# Nanobody substitutions against a DUF1428 protein

The target was a DUF1428 domain-containing protein from Marinovum sp.

Target sequence: MYIEGLVIPVKKDRLEDYRIWAERLAQVFLDHGATRVVESVGHGLEQGKLTSFPRAVMLEDDEVAVFSWMEFPDKETRDTGMTAAFEDPRMGNTDDMPMDGKRIIFGGFETLVDRS

Starting nanobody, numbered sequentially rather than by an antibody scheme: QVQLVESGGGSVQAGGSLRLSCAASGYTDDIFAVAWFRQAPGKGDERVAVILIFYGTTNYADSVKGRFTISQDNAKNTVYLQMNSLKPEDTALYYCASRDGDFFGTKYDNWGQGTQVTVSS

Computed backbone of the complex, before any changes:
């Protein structure tokens, strides 16, 4: 299992717009090889002494952090799937986005431990 | 603003190879993706290859898979399209486009003027 992980700063008053937008995008990634997409809103996140989720995305007072990930079977499927998803017309354009895409942090993670 | 200049086009016999270059200048640090498009006479644009700069990952149109390779040289701000086993059907104006750094954006913001590729039988 291979994970694409994201932390996304979202304005509190745009969170419902984000949810609607995120549901559309989740289907795009699922159609291109993702096996699961999860979007989670931060709750009680600490500023931290050195680093933290809020610090990682320069979170503002009127924002929440969304912790998001996509699961793929393997790295090769993530690579192909992500590229194809970004070409999909359902992704929309920059004018449709309910947040500032430039502060998003993201990357790929190999599963180290998987217990249930 | 990003400016894109293509080079490397020309005429070649079927079965031959060409390598196109897309040189980027200006505010290139924000480029998220670069794609090669082609337009044959009387047809719409076809995206033949794309590279996501941040991931280094690629995708190809079915018509060129296994024959074309897109690659990058970030030190030169240049993206290449290696075209092998060329067919007369590959004859087109080839041009590159770049998409700026909004993670979820799909709009290509900057377009080159193109370079002609002609493949004779």

All structures and changes in binding were computed, and none was measured.

## 1. Phe54 to Met

The first mutant replaced Phe54 in CDR2, which lay against Phe106 on a target strand. Predicted binding was essentially unchanged, so the starting nanobody remained the template, the best design so far. Methionine kept the contact, suggesting that a flexible nonpolar chain could cover this spot about as well as a ring.

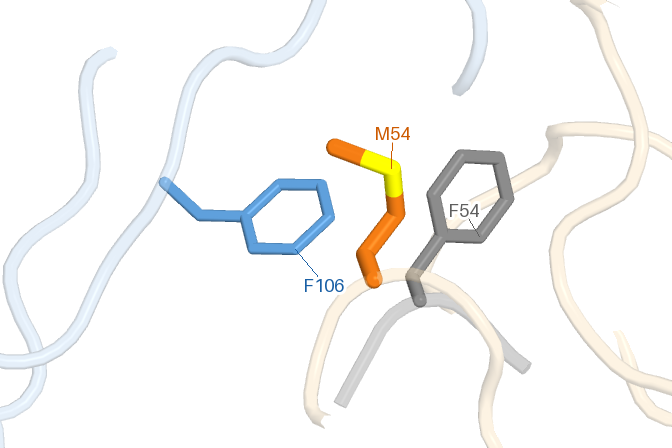
Phe54 to Met beside target Phe106, with the old side chain in gray, the new one in orange and the target in blue. Dashes in these pictures mark polar contacts in a single prediction; the discussion ignores those that don't recur across predictions.

## 2. Gly101 to Arg

Gly101 in CDR3 only grazed target Lys102. With arginine there, the mutant came out far ahead in the prediction and became the template. Arg101 hydrogen-bonded to the backbone of target Ile104 and rested on target Phe106, while binder Phe103 gained a backbone hydrogen bond to the target's own Gly101. The long side chain probably supplied an anchor that glycine could not, helping to seat the loop.

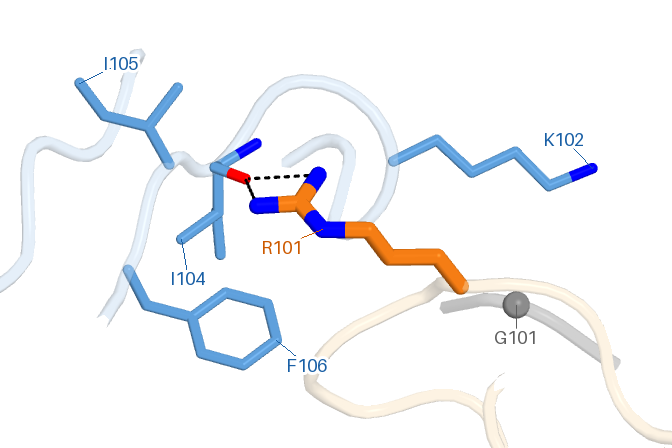
Gly101 to Arg, with target Lys102, Ile104, Ile105 and Phe106.

## 3. Phe54 to Trp

Binder Phe54, still against target Phe106, was next changed to tryptophan. The substitution was predicted to be harmless but brought no gain, and the template stood. The larger ring only brushed target Phe106 and Gly107, so its extra surface apparently found little to cover.

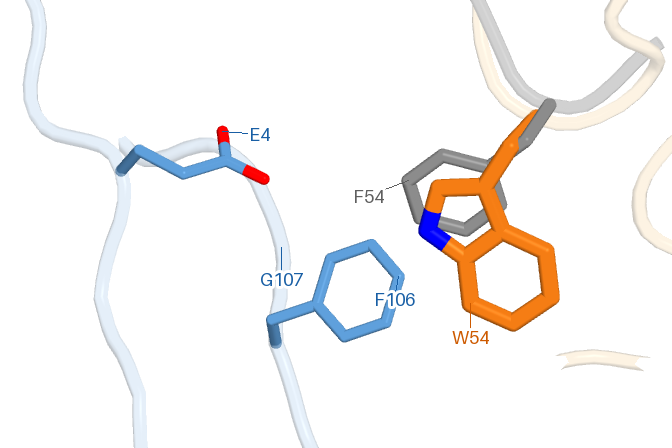
Phe54 to Trp, with target Glu4, Phe106 and Gly107.

## 4. Phe104 to Ile

Phe104 in CDR3 sat among target Trp21, Leu25, Met91, Met97, Met99 and Ile104. Substituting isoleucine greatly reduced predicted binding, and phenylalanine was retained. Of those partners, the new residue reached only Trp21 and Met97, and the backbone hydrogen bond from binder Phe103 disappeared. The shorter, branched side chain probably left this hydrophobic pocket underfilled.

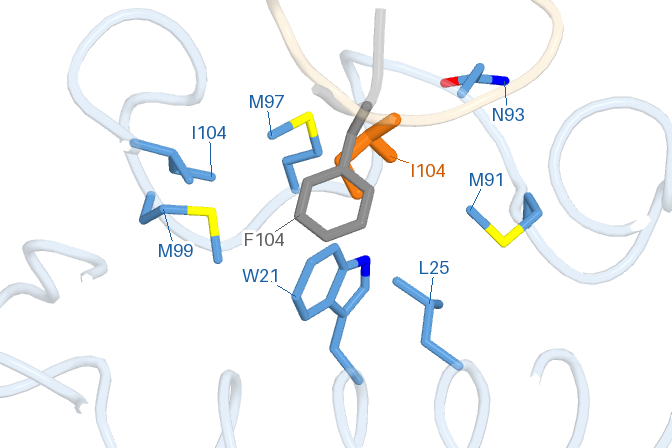
Phe104 to Ile, among target residues including Trp21, Leu25, Met91, Met97 and Ile104.

## 5. Tyr55 to Pro

Tyr55 in CDR2 hydrogen-bonded to target Glu4 and leaned on the helix bearing Arg78, Met82 and Phe86. Proline was predicted to be very harmful and was not kept. This mutant could not be placed reliably on the target, leaving its contacts unknown. Proline removes both the aromatic ring and the hydroxyl and also restricts the backbone, any of which could have mattered.

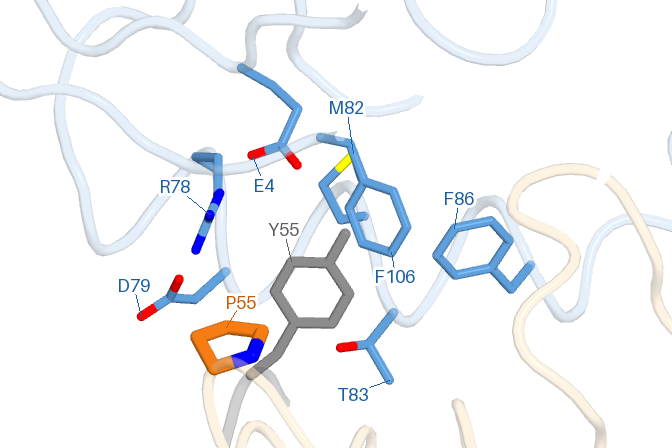
Tyr55 to Pro, with target residues including Glu4, Arg78, Met82 and Phe86.

## 6. Tyr55 to Phe

Changing the same tyrosine to phenylalanine removed only the hydroxyl that had bonded to target Glu4. The predicted effect was negative, though less so than with proline, and Tyr55 stayed. The ring still met target Arg78, Met82 and Phe86, but the hydrogen bond was gone. In this template, the polar tip therefore seemed to add something beyond the packing of the ring.

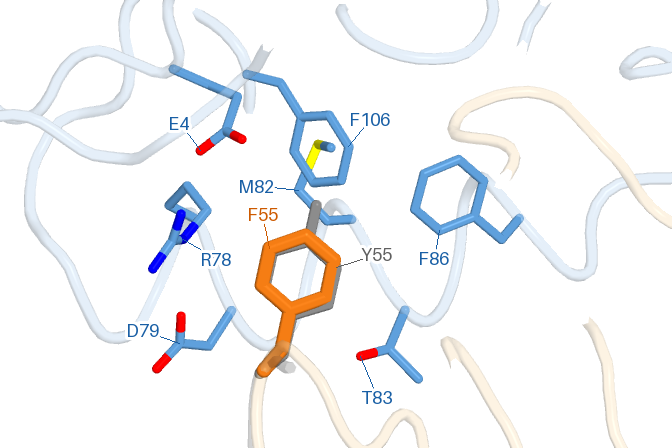
Tyr55 to Phe, with target residues including Glu4, Arg78, Met82 and Phe86.

## 7. Asp102 to Glu

Asp102 in CDR3 touched target Gly101 and Lys102. The glutamate mutant came out behind in the prediction and was set aside. Glu102 kept those contacts and reached target Met97, but binder Phe104 lost target Met91, and contacts shifted in CDR2 as well. With the charge conserved, the extra length may have disturbed the fit, although the contacts gave no clear cause.

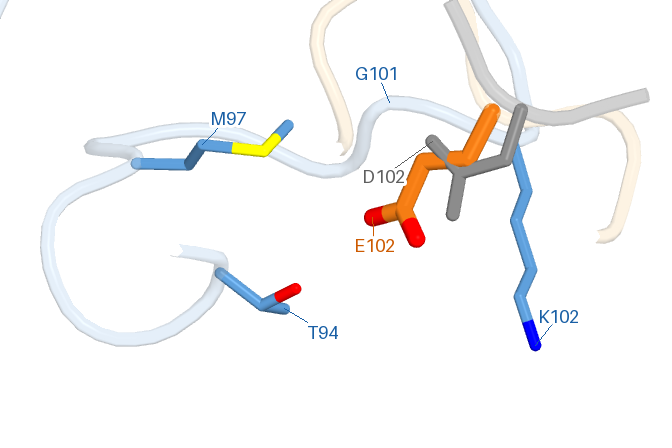
Asp102 to Glu, with target Thr94, Met97, Gly101 and Lys102.

## 8. Phe103 to Trp

Phe103 in CDR3 contacted target Leu6, Met82, Phe86, Ile104 and Phe106, and its backbone bonded to target Gly101. Tryptophan reduced predicted binding, leaving the template as it was. Trp103 preserved these interactions and added target Met70, yet binder Tyr55 lost target Phe86 and binder Phe104 lost target Met91. The bulkier ring may have made room for itself at its neighbors' expense.

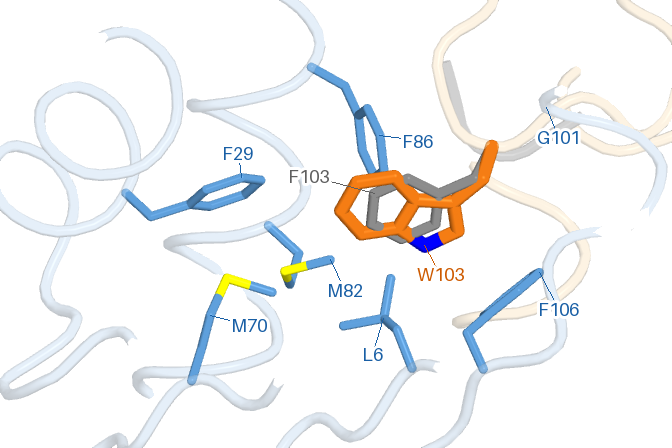
Phe103 to Trp, with target residues including Leu6, Met70, Met82, Phe86 and Phe106.

## 9. Phe54 to Tyr

This substitution added a hydroxyl to binder Phe54, whose ring lay on target Phe106. Predicted binding improved, and the mutant became the template. Tyr54 held on to Phe106 while also touching and hydrogen-bonding to target Glu4, though binder Phe103 lost its backbone hydrogen bond. Tyrosine probably suited a spot where an aromatic surface adjoins a carboxylate, a reach to Glu4 that neither methionine nor tryptophan had achieved.

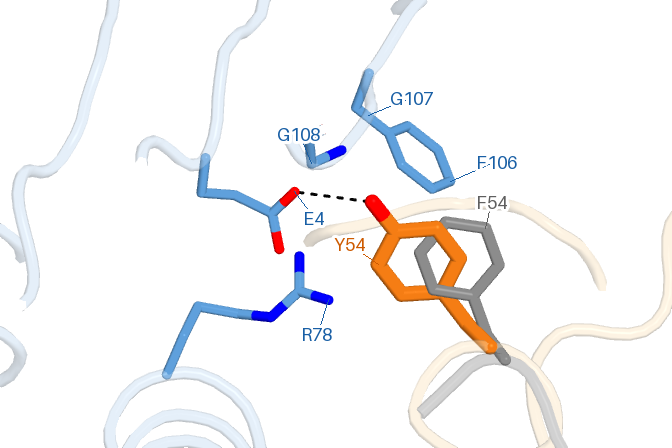
Phe54 to Tyr, with target Glu4, Arg78, Phe106, Gly107 and Gly108.

## 10. Phe103 to Ile

Binder Phe103, now touching target Glu4, Leu6, Met70, Met82, Phe86 and Phe106, was replaced with isoleucine. The predicted effect was positive, and the substitution was carried forward. Ile103 retained only Phe86 and Phe106, but binder Leu52 and Phe104 both gained contact with target Phe86. Taken with the tryptophan result, this suggested that a compact side chain let the surrounding residues settle better, even while touching less itself.

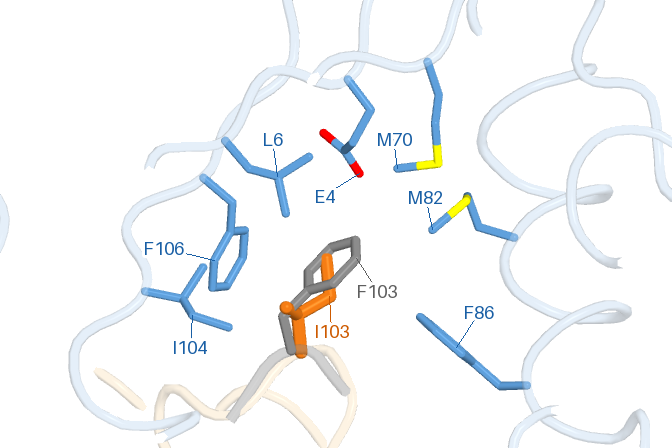
Phe103 to Ile, with target residues including Leu6, Met70, Met82, Phe86 and Phe106.

## 11. Thr57 to Leu

Thr57 in CDR2 rested against Asp79 and Thr83 on the target helix and hydrogen-bonded to Thr83. The leucine mutant fell far behind in the prediction, so threonine stayed. Leu57 touched only Asp79, and binder Tyr54 lost its bond to target Glu4. A larger side chain with no hydroxyl was probably a poor match for this polar patch and may have displaced the loop.

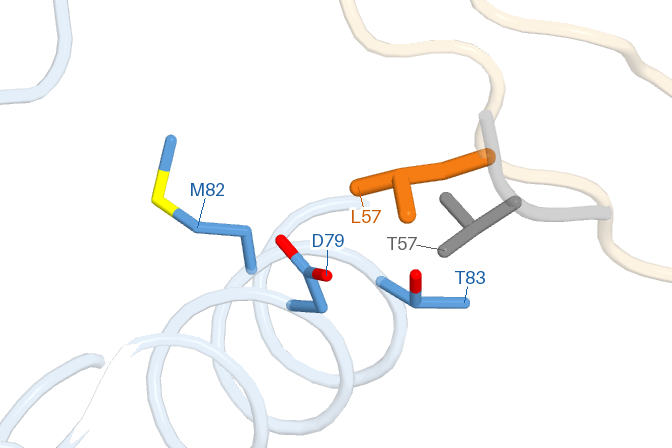
Thr57 to Leu, with target Asp79, Met82 and Thr83.

## 12. Arg99 to Ile

Arg99 in CDR3 had no consistent contact with the target. Isoleucine was predicted to be helpful, and this mutant became the template. Ile99 met target Phe86, binder Asn59 gained a hydrogen bond to target Glu87, and binder Phe104 regained target Met91. Binder Tyr55 lost its bond to target Glu4, which Tyr54 still engaged. The gain plausibly came from exchanging an unused charge for a nonpolar group beside an aromatic ring.

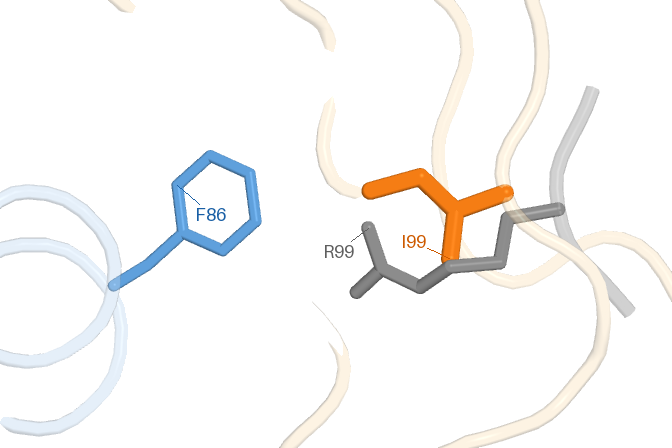
Arg99 to Ile, with target Phe86.

## 13. Asp109 to Glu

Asp109 in CDR3 formed a salt bridge with target Lys102. Lengthening it to glutamate left predicted binding about the same, and the template was kept. The salt bridge survived, probably because the flexible lysine could meet a carboxylate at either distance.

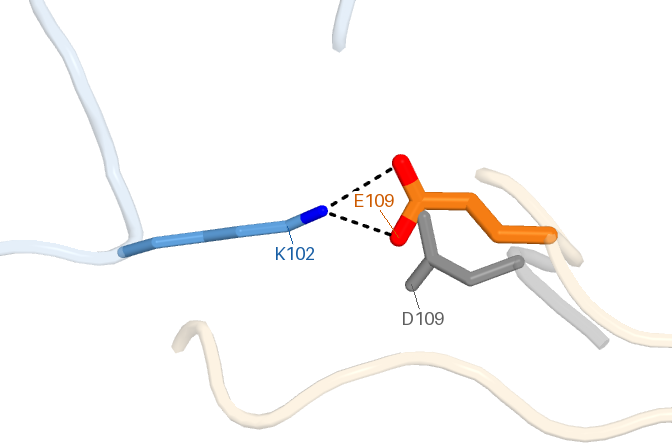
Asp109 to Glu, with target Lys102.

## 14. Asp100 to Glu

Asp100 in CDR3 also lay against target Lys102. Glutamate had a neutral predicted effect and was not adopted. Glu100 hydrogen-bonded to the lysine through its backbone, while binder Arg101 lost contact with target Phe106. These small changes may have offset each other.

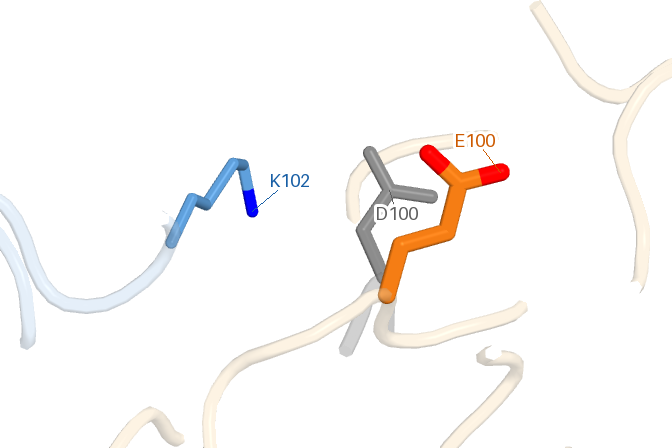
Asp100 to Glu, with target Lys102.

## 15. Tyr54 to Ala

In the template, binder Tyr54 touched target Phe106 and hydrogen-bonded to target Glu4 and the backbone of Gly108. Truncation to alanine was predicted to be harmful, so tyrosine remained. Ala54 scarcely reached Phe106 and made neither bond. Binder Tyr55 recovered its bond to target Glu4, but this apparently could not make up for the missing ring and hydroxyl.

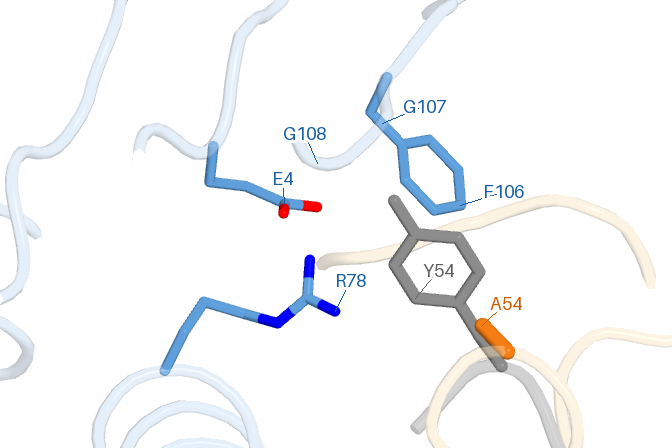
Tyr54 to Ala, with target Glu4, Arg78, Phe106, Gly107 and Gly108.

## 16. Leu52 to Tyr

Leu52 in CDR2 sat against target Thr83 and Phe86. With tyrosine in its place, predicted binding was reduced, and the template did not change. Tyr52 kept both contacts and hydrogen-bonded to target Glu87. However, binder Asn59 lost its own bond to Glu87, and binder Ile99 lost target Phe86. The larger residue seemed to displace existing interactions rather than add to them.

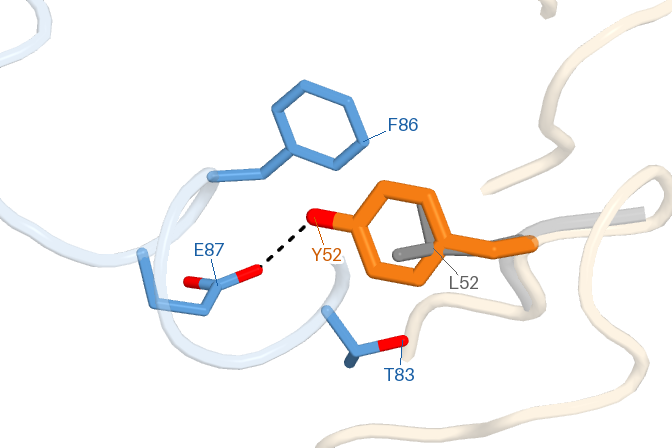
Leu52 to Tyr, with target Thr83, Phe86 and Glu87.

## 17. Tyr108 to Phe

Tyr108 in CDR3 made only glancing contact with target Phe86. The phenylalanine mutant came out level in the prediction and was not carried forward. The new ring had no lasting contact with the target, consistent with a peripheral position where the hydroxyl mattered little.

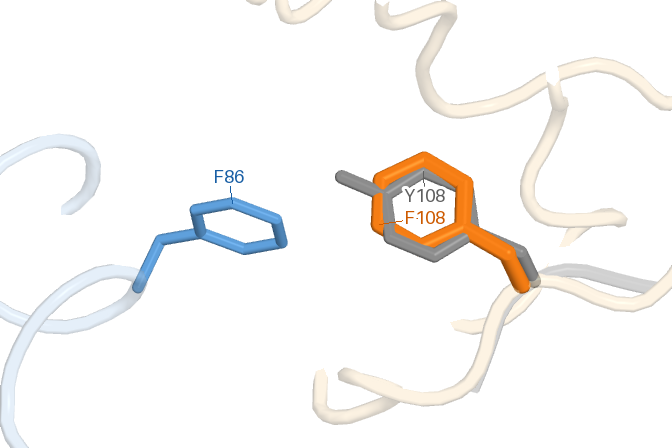
Tyr108 to Phe, with target Phe86.

## The best design and what the target favors

The best design combined Gly101 to Arg, Phe54 to Tyr, Phe103 to Ile and Arg99 to Ile. It came out far ahead of the starting nanobody in the prediction, with a confidently modelled interface.

Final sequence: QVQLVESGGGSVQAGGSLRLSCAASGYTDDIFAVAWFRQAPGKGDERVAVILIYYGTTNYADSVKGRFTISQDNAKNTVYLQMNSLKPEDTALYYCASIDRDIFGTKYDNWGQGTQVTVSS

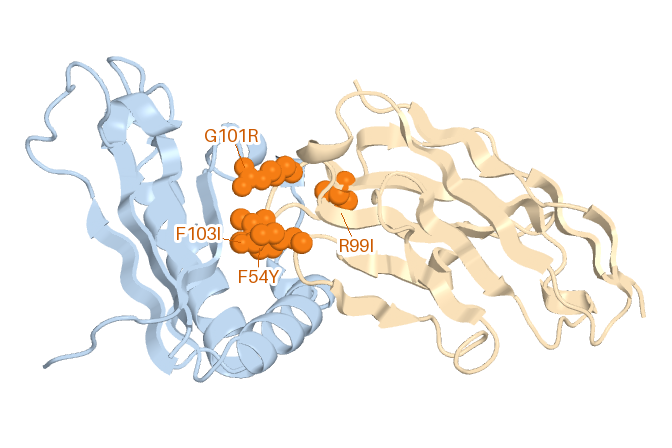
The final complex, with the target in pale blue, the binder in pale orange and the side chains that differ from the start as orange spheres.

In CDR3, the predictions favored a large aromatic residue at position 104, where phenylalanine filled the pocket around target Trp21, Leu25 and Met91. They favored compact nonpolar residues at positions 99 and 103, against target Phe86 and Phe106 respectively. Arginine at position 101 gave a large predicted gain and ended up on target Phe106, although its initial hydrogen bond did not persist. Near target Lys102, either acidic residue served at binder positions 100 and 109, whereas position 102 did better with aspartate.

In CDR2, the predictions favored hydroxyl groups: Tyr54 at target Glu4 and Gly108, Thr57 at target Thr83, and Tyr55 along the helix at target Arg78 and Met82. Binder Arg47 and Asn59 also engaged target Glu87, and binder Thr106 and Lys107 engaged target Thr94 and Asp95, but these positions were never varied.

The changes to avoid, according to the predictions, were shrinking binder Phe104 or Tyr54, putting proline or phenylalanine at position 55, making position 57 larger and nonpolar, and adding bulk at positions 52 or 103. Extra contacts at one residue tended not to help when its neighbors lost theirs.